# A nanobody against nucleoid-associated protein E7401_02585

Target, nucleoid-associated protein E7401_02585 from the Terrabacteria group: MAKGGFPKGMGNMGGMGGNMNQMLKQAKKMQEQMLKMQEEMEEKVYEASSGGGAVSVKISGKRELQEIIIKPEVVDPDDVEMLQDLIMAAVNEGMRKADASSADEMSKLTGGLNIPGLF

Starting nanobody, numbered sequentially along the chain: QVQLQESGGGLVQPGGSLRLSCAASGSISSIGTMGWYRQAPGKQRELVAAISRSGRTIYADSVKGRFTISRDNAKNTVYLQMNSLKPEDTAVYYCTALVRADYRDYWGQGTQVTVSS

Modelled complex:
């Protein structure tokens, strides 16, 4: 148990401590970049539609529905099934776009780099 | 994967008739709403008619009384009977289908309908 990690109470960690501090600073900077990217992605808005634009939506990166616009030609009180289909399709497409964009941005940050413990 | 194949387009004189059909094929388990849209040059795509799986229909005002949409659920096929055709009906007509497994719109490549003397 005497040789675990860097002991507390040692003064200057010397050149080995400096290299470890440099790697820790780089890891923290990467973590800060990923957190900032997540915040920016959560504020992004994704647009999707169904039925050739008969239903359109805006979905945030937080997966919140921000806007829905329905053209009157698909609104029929005697046939809610069609409206339900179009709403489901538009919202789900918006969700898929948000998921794809988030995966793309994460891949760009971690592509080719292994970042232990970050994810 | 779902594929839609339209047929029945062509050139017809004013007052004439055409019947469009569109068959869905591929990895389909359940198709919800099917429909027809059209796009004339320089215009936005617009709904012509749609039909739910239970057979309820809607039509654009410009085609009511002249066009009839129907479907055969066993064949996953939708039809558009177009009567009393007018030059303003000239457009590319697109078949659509909603596949309920993933609630995605699928679109055919379109078929040209031209109404001209």
């Amino acid at each position: 148990m005497a040789k675990g990690g860097f002991p507390k109470g040692m003064g200057n960690m010397g050149g080995m401590g400096g290299n470890m501090n440099q790697m820790l600073k780089q890891a923290k900077k990467m973590q800060e970049q990923m957190l900032k990217m997540q915040e920016e992605m959560e504020e992004k808005v994704y647009e999707a539609s169904s039925g050739g634009g008969a239903v359109s939506v805006k979905i945030s990166g937080k997966r919140e529905l921000q806007e829905i616009i329905i053209k009157p030609e698909v609104v029929d009180p005697d046939d809610v099934e069609m409206l339900q289909d179009l709403i489901m399709a538009a919202v789900n497409e918006g969700m898929r776009k948000a998921d794809a964009s988030s995966a793309d941005e994460m891949s760009k940050l971690t592509g080719g780099l292994n970042i232990p413990g970050l994810f | 994967q779902v594929q839609l194949q339209e047929s029945g387009g062509g050139l017809v004189q004013p007052g004439g008739s055409l019947r469009l059909s569109c068959a869905a094929s591929g990895s389909i388990s359940s198709i919800g709403t099917m429909g027809w849209y059209r796009q004339a040059p320089g215009k936005q795509r617009e709904l012509v008619a749609a039909i739910s799986r239970s057979g309820r229909t809607i039509y654009a005002d410009s085609v009511k009384g002249r066009f009839t949409i129907s479907r055969d659920n066993a064949k996953n096929t939708v039809y558009l009977q177009m009567n009393s055709l007018k030059p303003e009906d000239t457009a590319v007509y697109y078949c659509t289908a909603l596949v309920r497994a993933d609630y995605r719109d699928y679109w055919g490549q379109g078929t040209q309908v031209t109404v001209s003397s």

All structures and outcomes below came from computational prediction rather than measurement, and real binding may differ.

## The charged residues of CDR3

Trial 1 made the substitution D102A in CDR3 of the starting nanobody, the first reference, and it scored below that reference. Asp102 had only grazed the target's Asn92 and Arg96. The variant could not be placed on the target with confidence, and such faint original contacts did little to explain the loss.

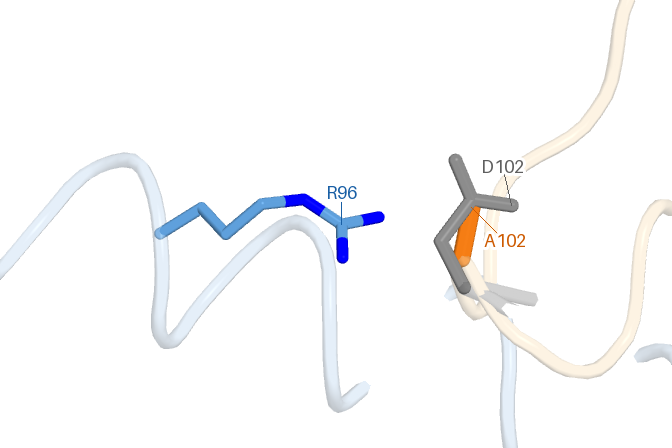
D102A near target Arg96, with the variant laid onto the earlier pose; in the close-ups, the old side chain is gray, the new one orange and target residues blue. Here and below, any dashes link polar atoms that lie close in one sampled model; the discussion ignores those that don't recur across predictions.

In trial 2, R100L was disfavored by the calculation. The binder's Arg100 had rested against the target's Glu81 and formed salt bridges with both Glu81 and Asp85. These acids lie about one helical turn apart, within reach of a single arginine. Leucine has no charge to offer them, which probably explains why the variant had no reliable pose.

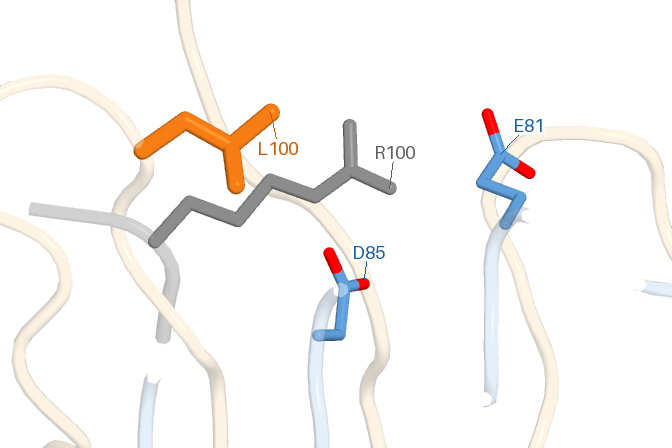
R100L beside target Glu81 and Asp85.

R104A, in trial 3, also ranked lower. The binder's Arg104 had lain against the target's Arg96, bringing like charges close together, yet removing that apparent repulsion left the placement of the nanobody uncertain. Arginines can stack despite their charge, so the contact may have been worth more than it cost.

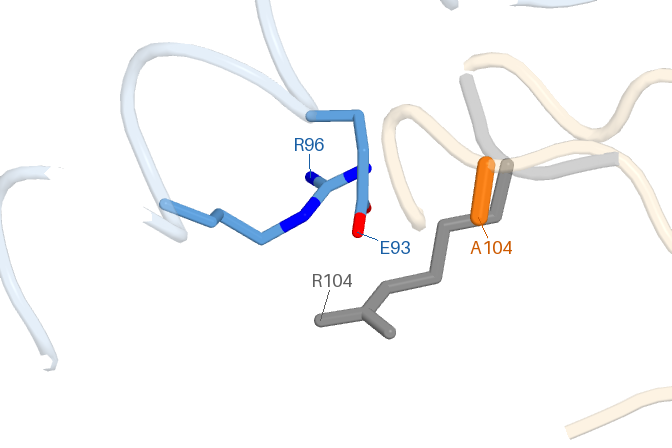
R104A laid onto the earlier pose, with target Glu93 and Arg96.

## CDR2 and its surroundings

Trial 4 introduced R56G in CDR2, which was predicted to boost binding. Arg56 had leaned on Asp79, in a loop of the target, without forming a salt bridge. Gly56 instead made a backbone hydrogen bond with that residue. Losing the long side chain may have let the two loops fit together more easily. This variant became the reference.

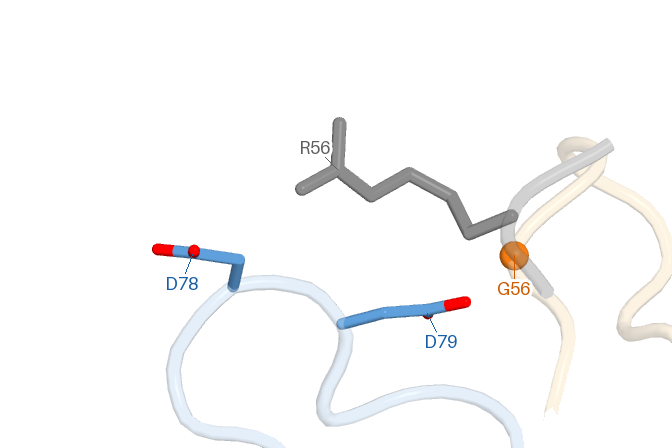
R56G beside target Asp78 and Asp79.

With I58Y in trial 5, the ranking was essentially unchanged. The binder's Ile58 had touched the target's Met82, and the larger tyrosine kept that contact while also reaching Glu73. There was evidently room for a ring, but the extra contact brought no clear benefit, and Ile58 was retained.

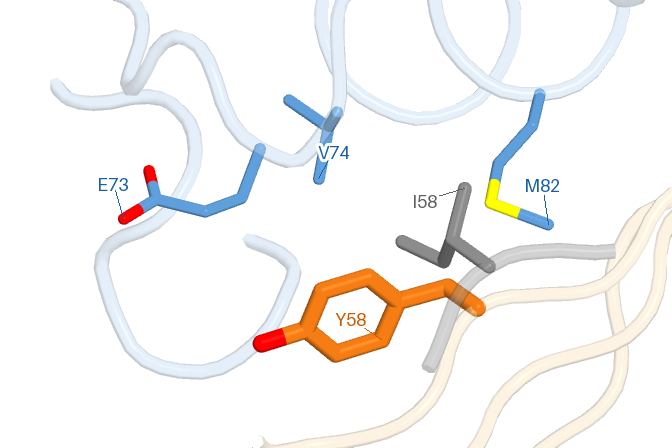
I58Y with target Glu73, Val74 and Met82.

Trial 6 combined I51L in CDR2 with R104G in CDR3 and scored far below the reference. Ile51 had scarcely reached the target's Met82, whereas Arg104 had lain against Arg96. No dependable pose emerged. Glycine removed the side chain at 104, and leucine changed the branching at 51, but this trial alone could not divide the loss between them.

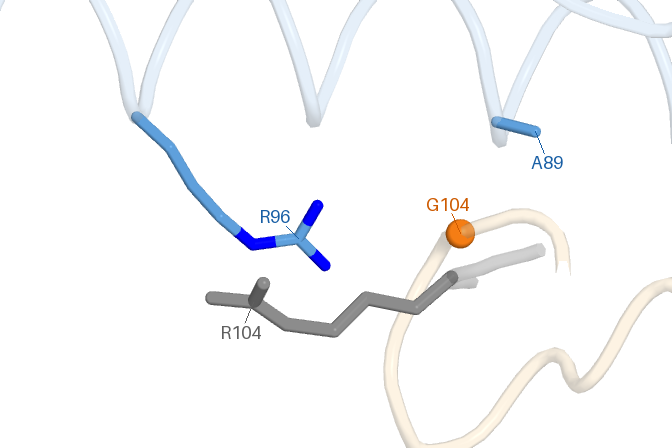
R104G, one of the two substitutions, with target Ala89 and Arg96.

The calculation disfavored G56D in trial 7. The backbone hydrogen bond from Gly56 to the target's Asp79 disappeared. The new aspartate sat against Asp79, with its negative charge close to both that residue and Asp76. Repulsion from this acidic loop was the likely cause, so the reference kept its glycine.

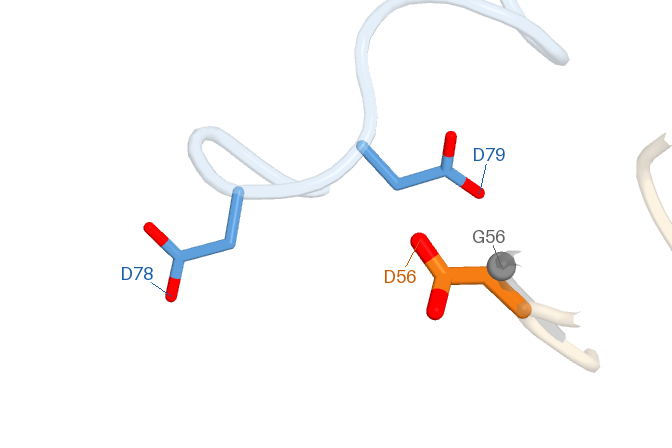
G56D beside target Asp78 and Asp79.

## CDR3 along the target helix

Trial 8 tested L98R, and predicted binding was greatly diminished. The binder's Leu98 had nestled against Asp85 and Ala89 on the target helix, and the arginine variant found no convincing pose. A positive charge might seem a natural partner for Asp85, but this site probably needed a compact nonpolar side chain that could be buried beside Ala89.

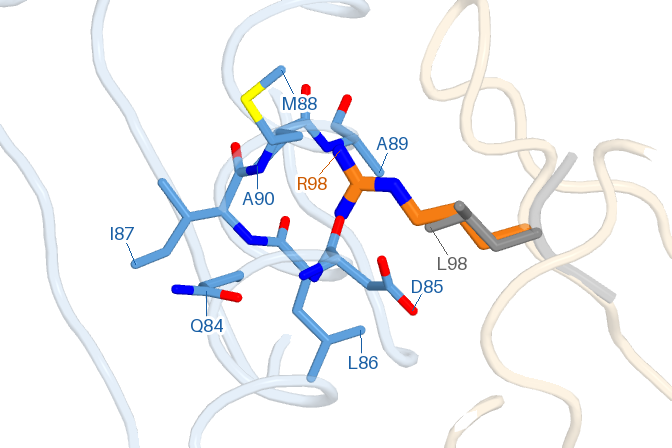
L98R laid onto the earlier pose, with target residues Gln84 through Ala90.

D102Y and Y103L, made together in trial 9, ranked much lower. In the reference, the binder's Asp102 and Tyr103 each had a backbone hydrogen bond with the target's Arg96, and Tyr103 also covered Met88. The variant's position on the target was uncertain. Trading an acid for a ring and the neighboring ring for a smaller side chain may have disturbed this part of CDR3, although the two effects could not be separated.

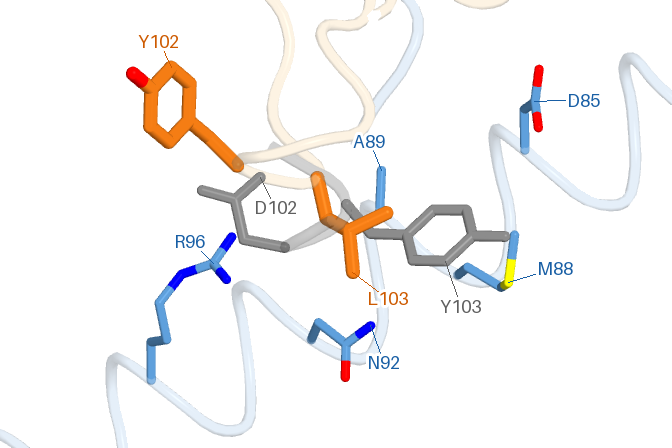
D102Y and Y103L with target Asp85, Met88, Ala89, Asn92 and Arg96.

## The loops around target Glu81 and Met82

In trial 10, G32S in CDR1 scored below the reference. Gly32 had made only marginal contact with the target's Asp85, and the serine variant could not be positioned reliably. The contacts offered no explanation, though glycine permits tight spacing and backbone shapes that other residues do not.

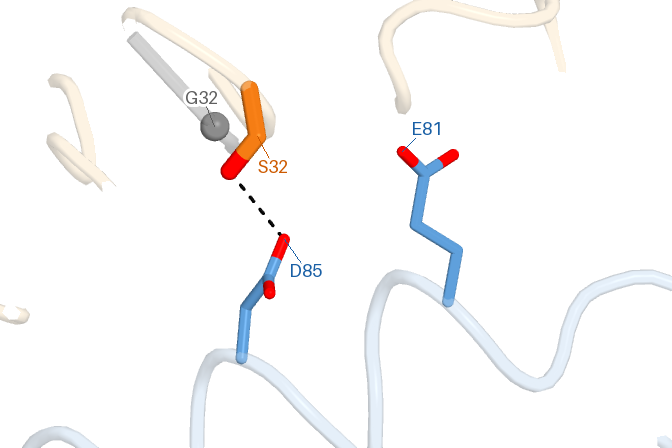
G32S near target Glu81 and Asp85.

S54D in CDR2, the substitution of trial 11, was predicted to diminish binding. Ser54 had hydrogen-bonded to the target's Glu81 through both a backbone and a side-chain interaction. Aspartate kept the backbone bond but lost the other, and it set a negative charge beside Glu81. Replacing a hydrogen-bond donor with a like charge probably outweighed a new contact between the binder's Ile58 and the target's Glu73.

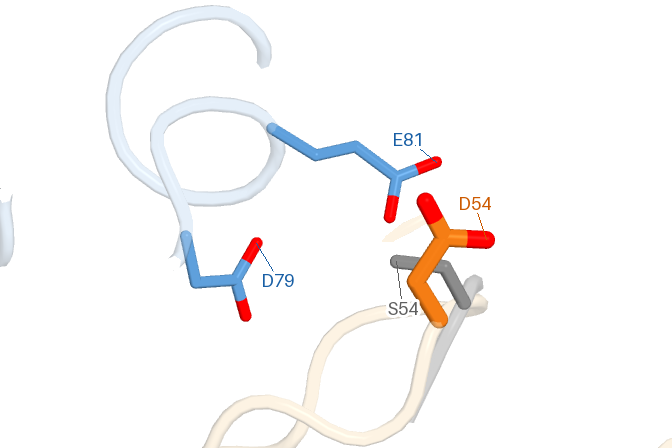
S54D beside target Asp79 and Glu81.

Trial 12 paired A50F in CDR2 with R100S in CDR3, and the pair ranked lower. Ala50 had touched only the target's Met82, while phenylalanine also reached Gly51, Val74 and Leu86. Ser100, however, made no lasting contact, so the salt bridges to Glu81 and Asp85 were gone.

Other contacts shifted too: the binder's Leu98 exchanged Ala89 for Leu86, its Ile58 reached Glu73, and its Asp105 met the target's Ser50. Given trial 2, the missing arginine was a plausible cause of the decline, but the effect of Phe50 alone remained unknown.

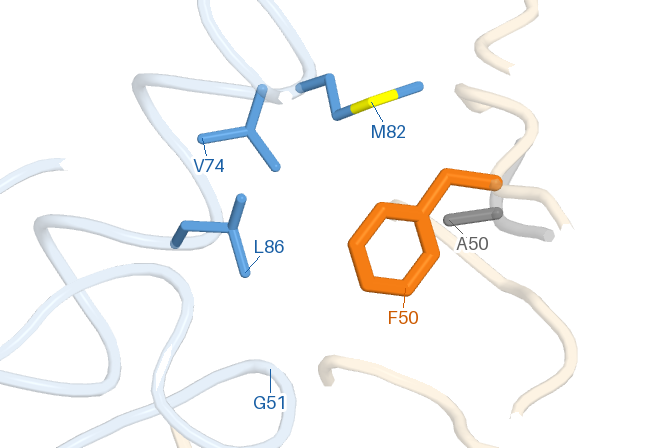
A50F, one of the two substitutions, with target Gly51, Val74, Met82 and Leu86.

## Binder positions 103 and 104

Trial 13 made R104G alone, which was disfavored by the calculation. Glycine only brushed the target's Arg96, where arginine had lain against it, and the binder's Ser52 also lost contact with Glu81. As with alanine, shortening this side chain appeared to cost a useful contact. The decline was smaller than in trial 6, suggesting that I51L had added to the loss there.

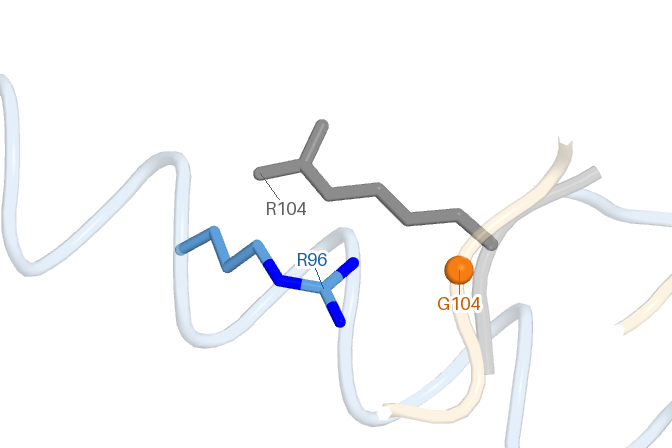
R104G beside target Arg96.

Y103W scored above the reference in trial 14. Tryptophan preserved the tyrosine's contact with the target's Met88 and its backbone hydrogen bond with Arg96, while extending to Asp85 and Asn92. The broader ring system spanned successive turns of the helix, and this fuller coverage probably accounted for the gain. The new reference carried R56G and Y103W.

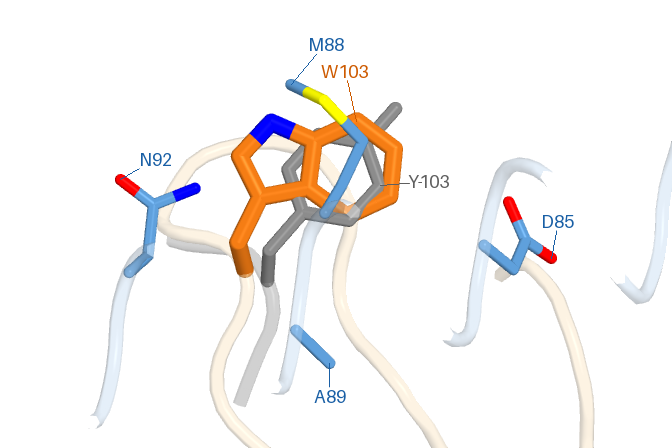
Y103W with target Asp85, Met88, Ala89 and Asn92.

In trial 15, W103R ranked far lower. Trp103 had covered the target's Asp85, Met88 and Asn92, whereas the arginine variant had no trustworthy pose. Arginine is also large, but it is flexible and charged. Taken together, the variants at 103 suggested that a broad aromatic face mattered more than size alone, and tryptophan stayed.

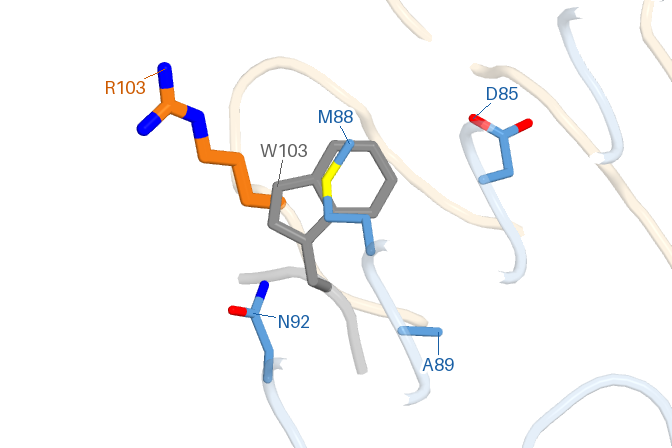
W103R with target Asp85, Met88, Ala89 and Asn92.

## CDR1 and CDR2 around target Met82

Trial 16 combined T33I in CDR1 with A50M in CDR2, and the calculation favored the pair. Like Thr33, Ile33 touched the target's Met82 and Asp85 and made a backbone hydrogen bond with Asp85. It gave up the threonine's side-chain hydrogen bond to Asp85 but reached Leu86. Met50 kept the alanine's contact with Met82 and added Gly51 and Leu86, while the binder's Ile58 lost touch with Met82.

Better burial of the hydrophobic Met82 and Leu86 plausibly outweighed the lost interactions, although neither substitution could be credited separately. Both were carried into the reference.

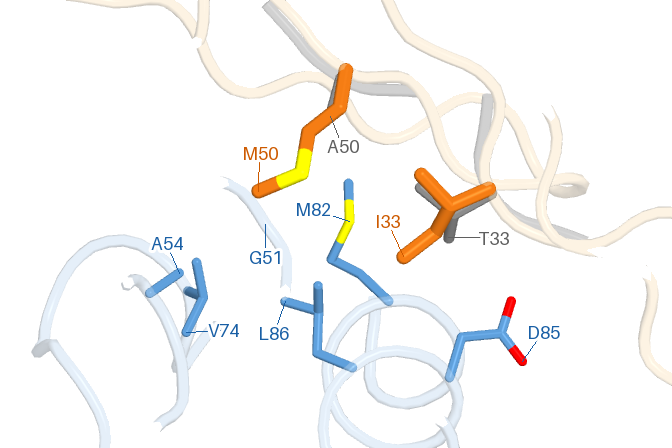
T33I and A50M with target Gly51, Ala54, Val74, Met82, Asp85 and Leu86.

G56S, in trial 17, scored about level with the reference. In this background, Gly56 only skimmed the target's Asp79 and Met82. Serine settled against Asp79 and hydrogen-bonded to it, but the new bond brought no clear gain. A small neutral residue seemed to be tolerated, and glycine was kept.

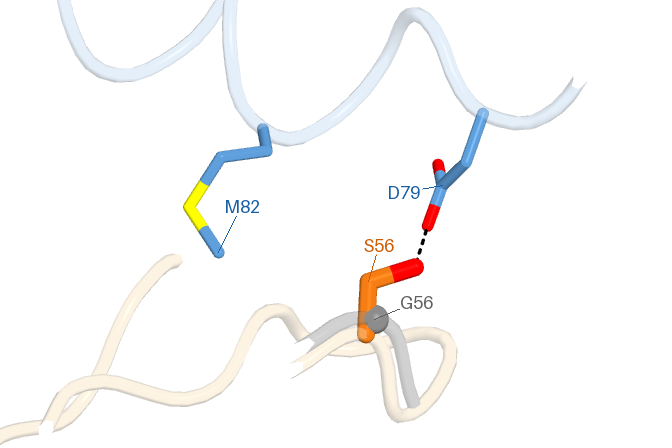
G56S with target Asp79 and Met82.

## The whole interface

The best design carried T33I, A50M, R56G and Y103W. It ranked far above the starting nanobody, and its predicted interface was moderately confident.

Final nanobody: QVQLQESGGGLVQPGGSLRLSCAASGSISSIGIMGWYRQAPGKQRELVAMISRSGGTIYADSVKGRFTISRDNAKNTVYLQMNSLKPEDTAVYYCTALVRADWRDYWGQGTQVTVSS

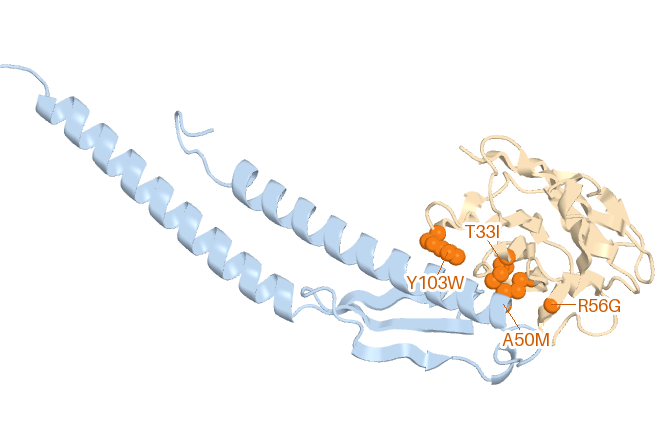
The whole final complex, with the target pale blue, the binder pale orange and the side chains that differ from the start shown as orange spheres.

The predictions favored nonpolar side chains over the target's hydrophobic helical surface. On the binder, these were Ile33 and Met50 together against Met82 and Leu86, Leu98 against Ala89, and the broad ring of Trp103 over Met88. Ile58 added a contact with the target's Val74, and framework Tyr37 hydrogen-bonded to the backbone of the target's Gly52.

For the target's acidic Asp79, Glu81 and Asp85, the predictions favored a positive charge at binder position 100, a neutral hydrogen-bond donor at 54 and a small uncharged residue at 56. The binder's Ser52 supplied a further hydrogen bond to Asp79. Near the target's Arg96, they favored keeping Asp102 and, despite the like charge, Arg104.

The changes to avoid, according to the calculation, were aspartate at binder position 54 or 56, arginine at 98 or 103, serine in place of Gly32, and removal of the arginine at 100 or 104.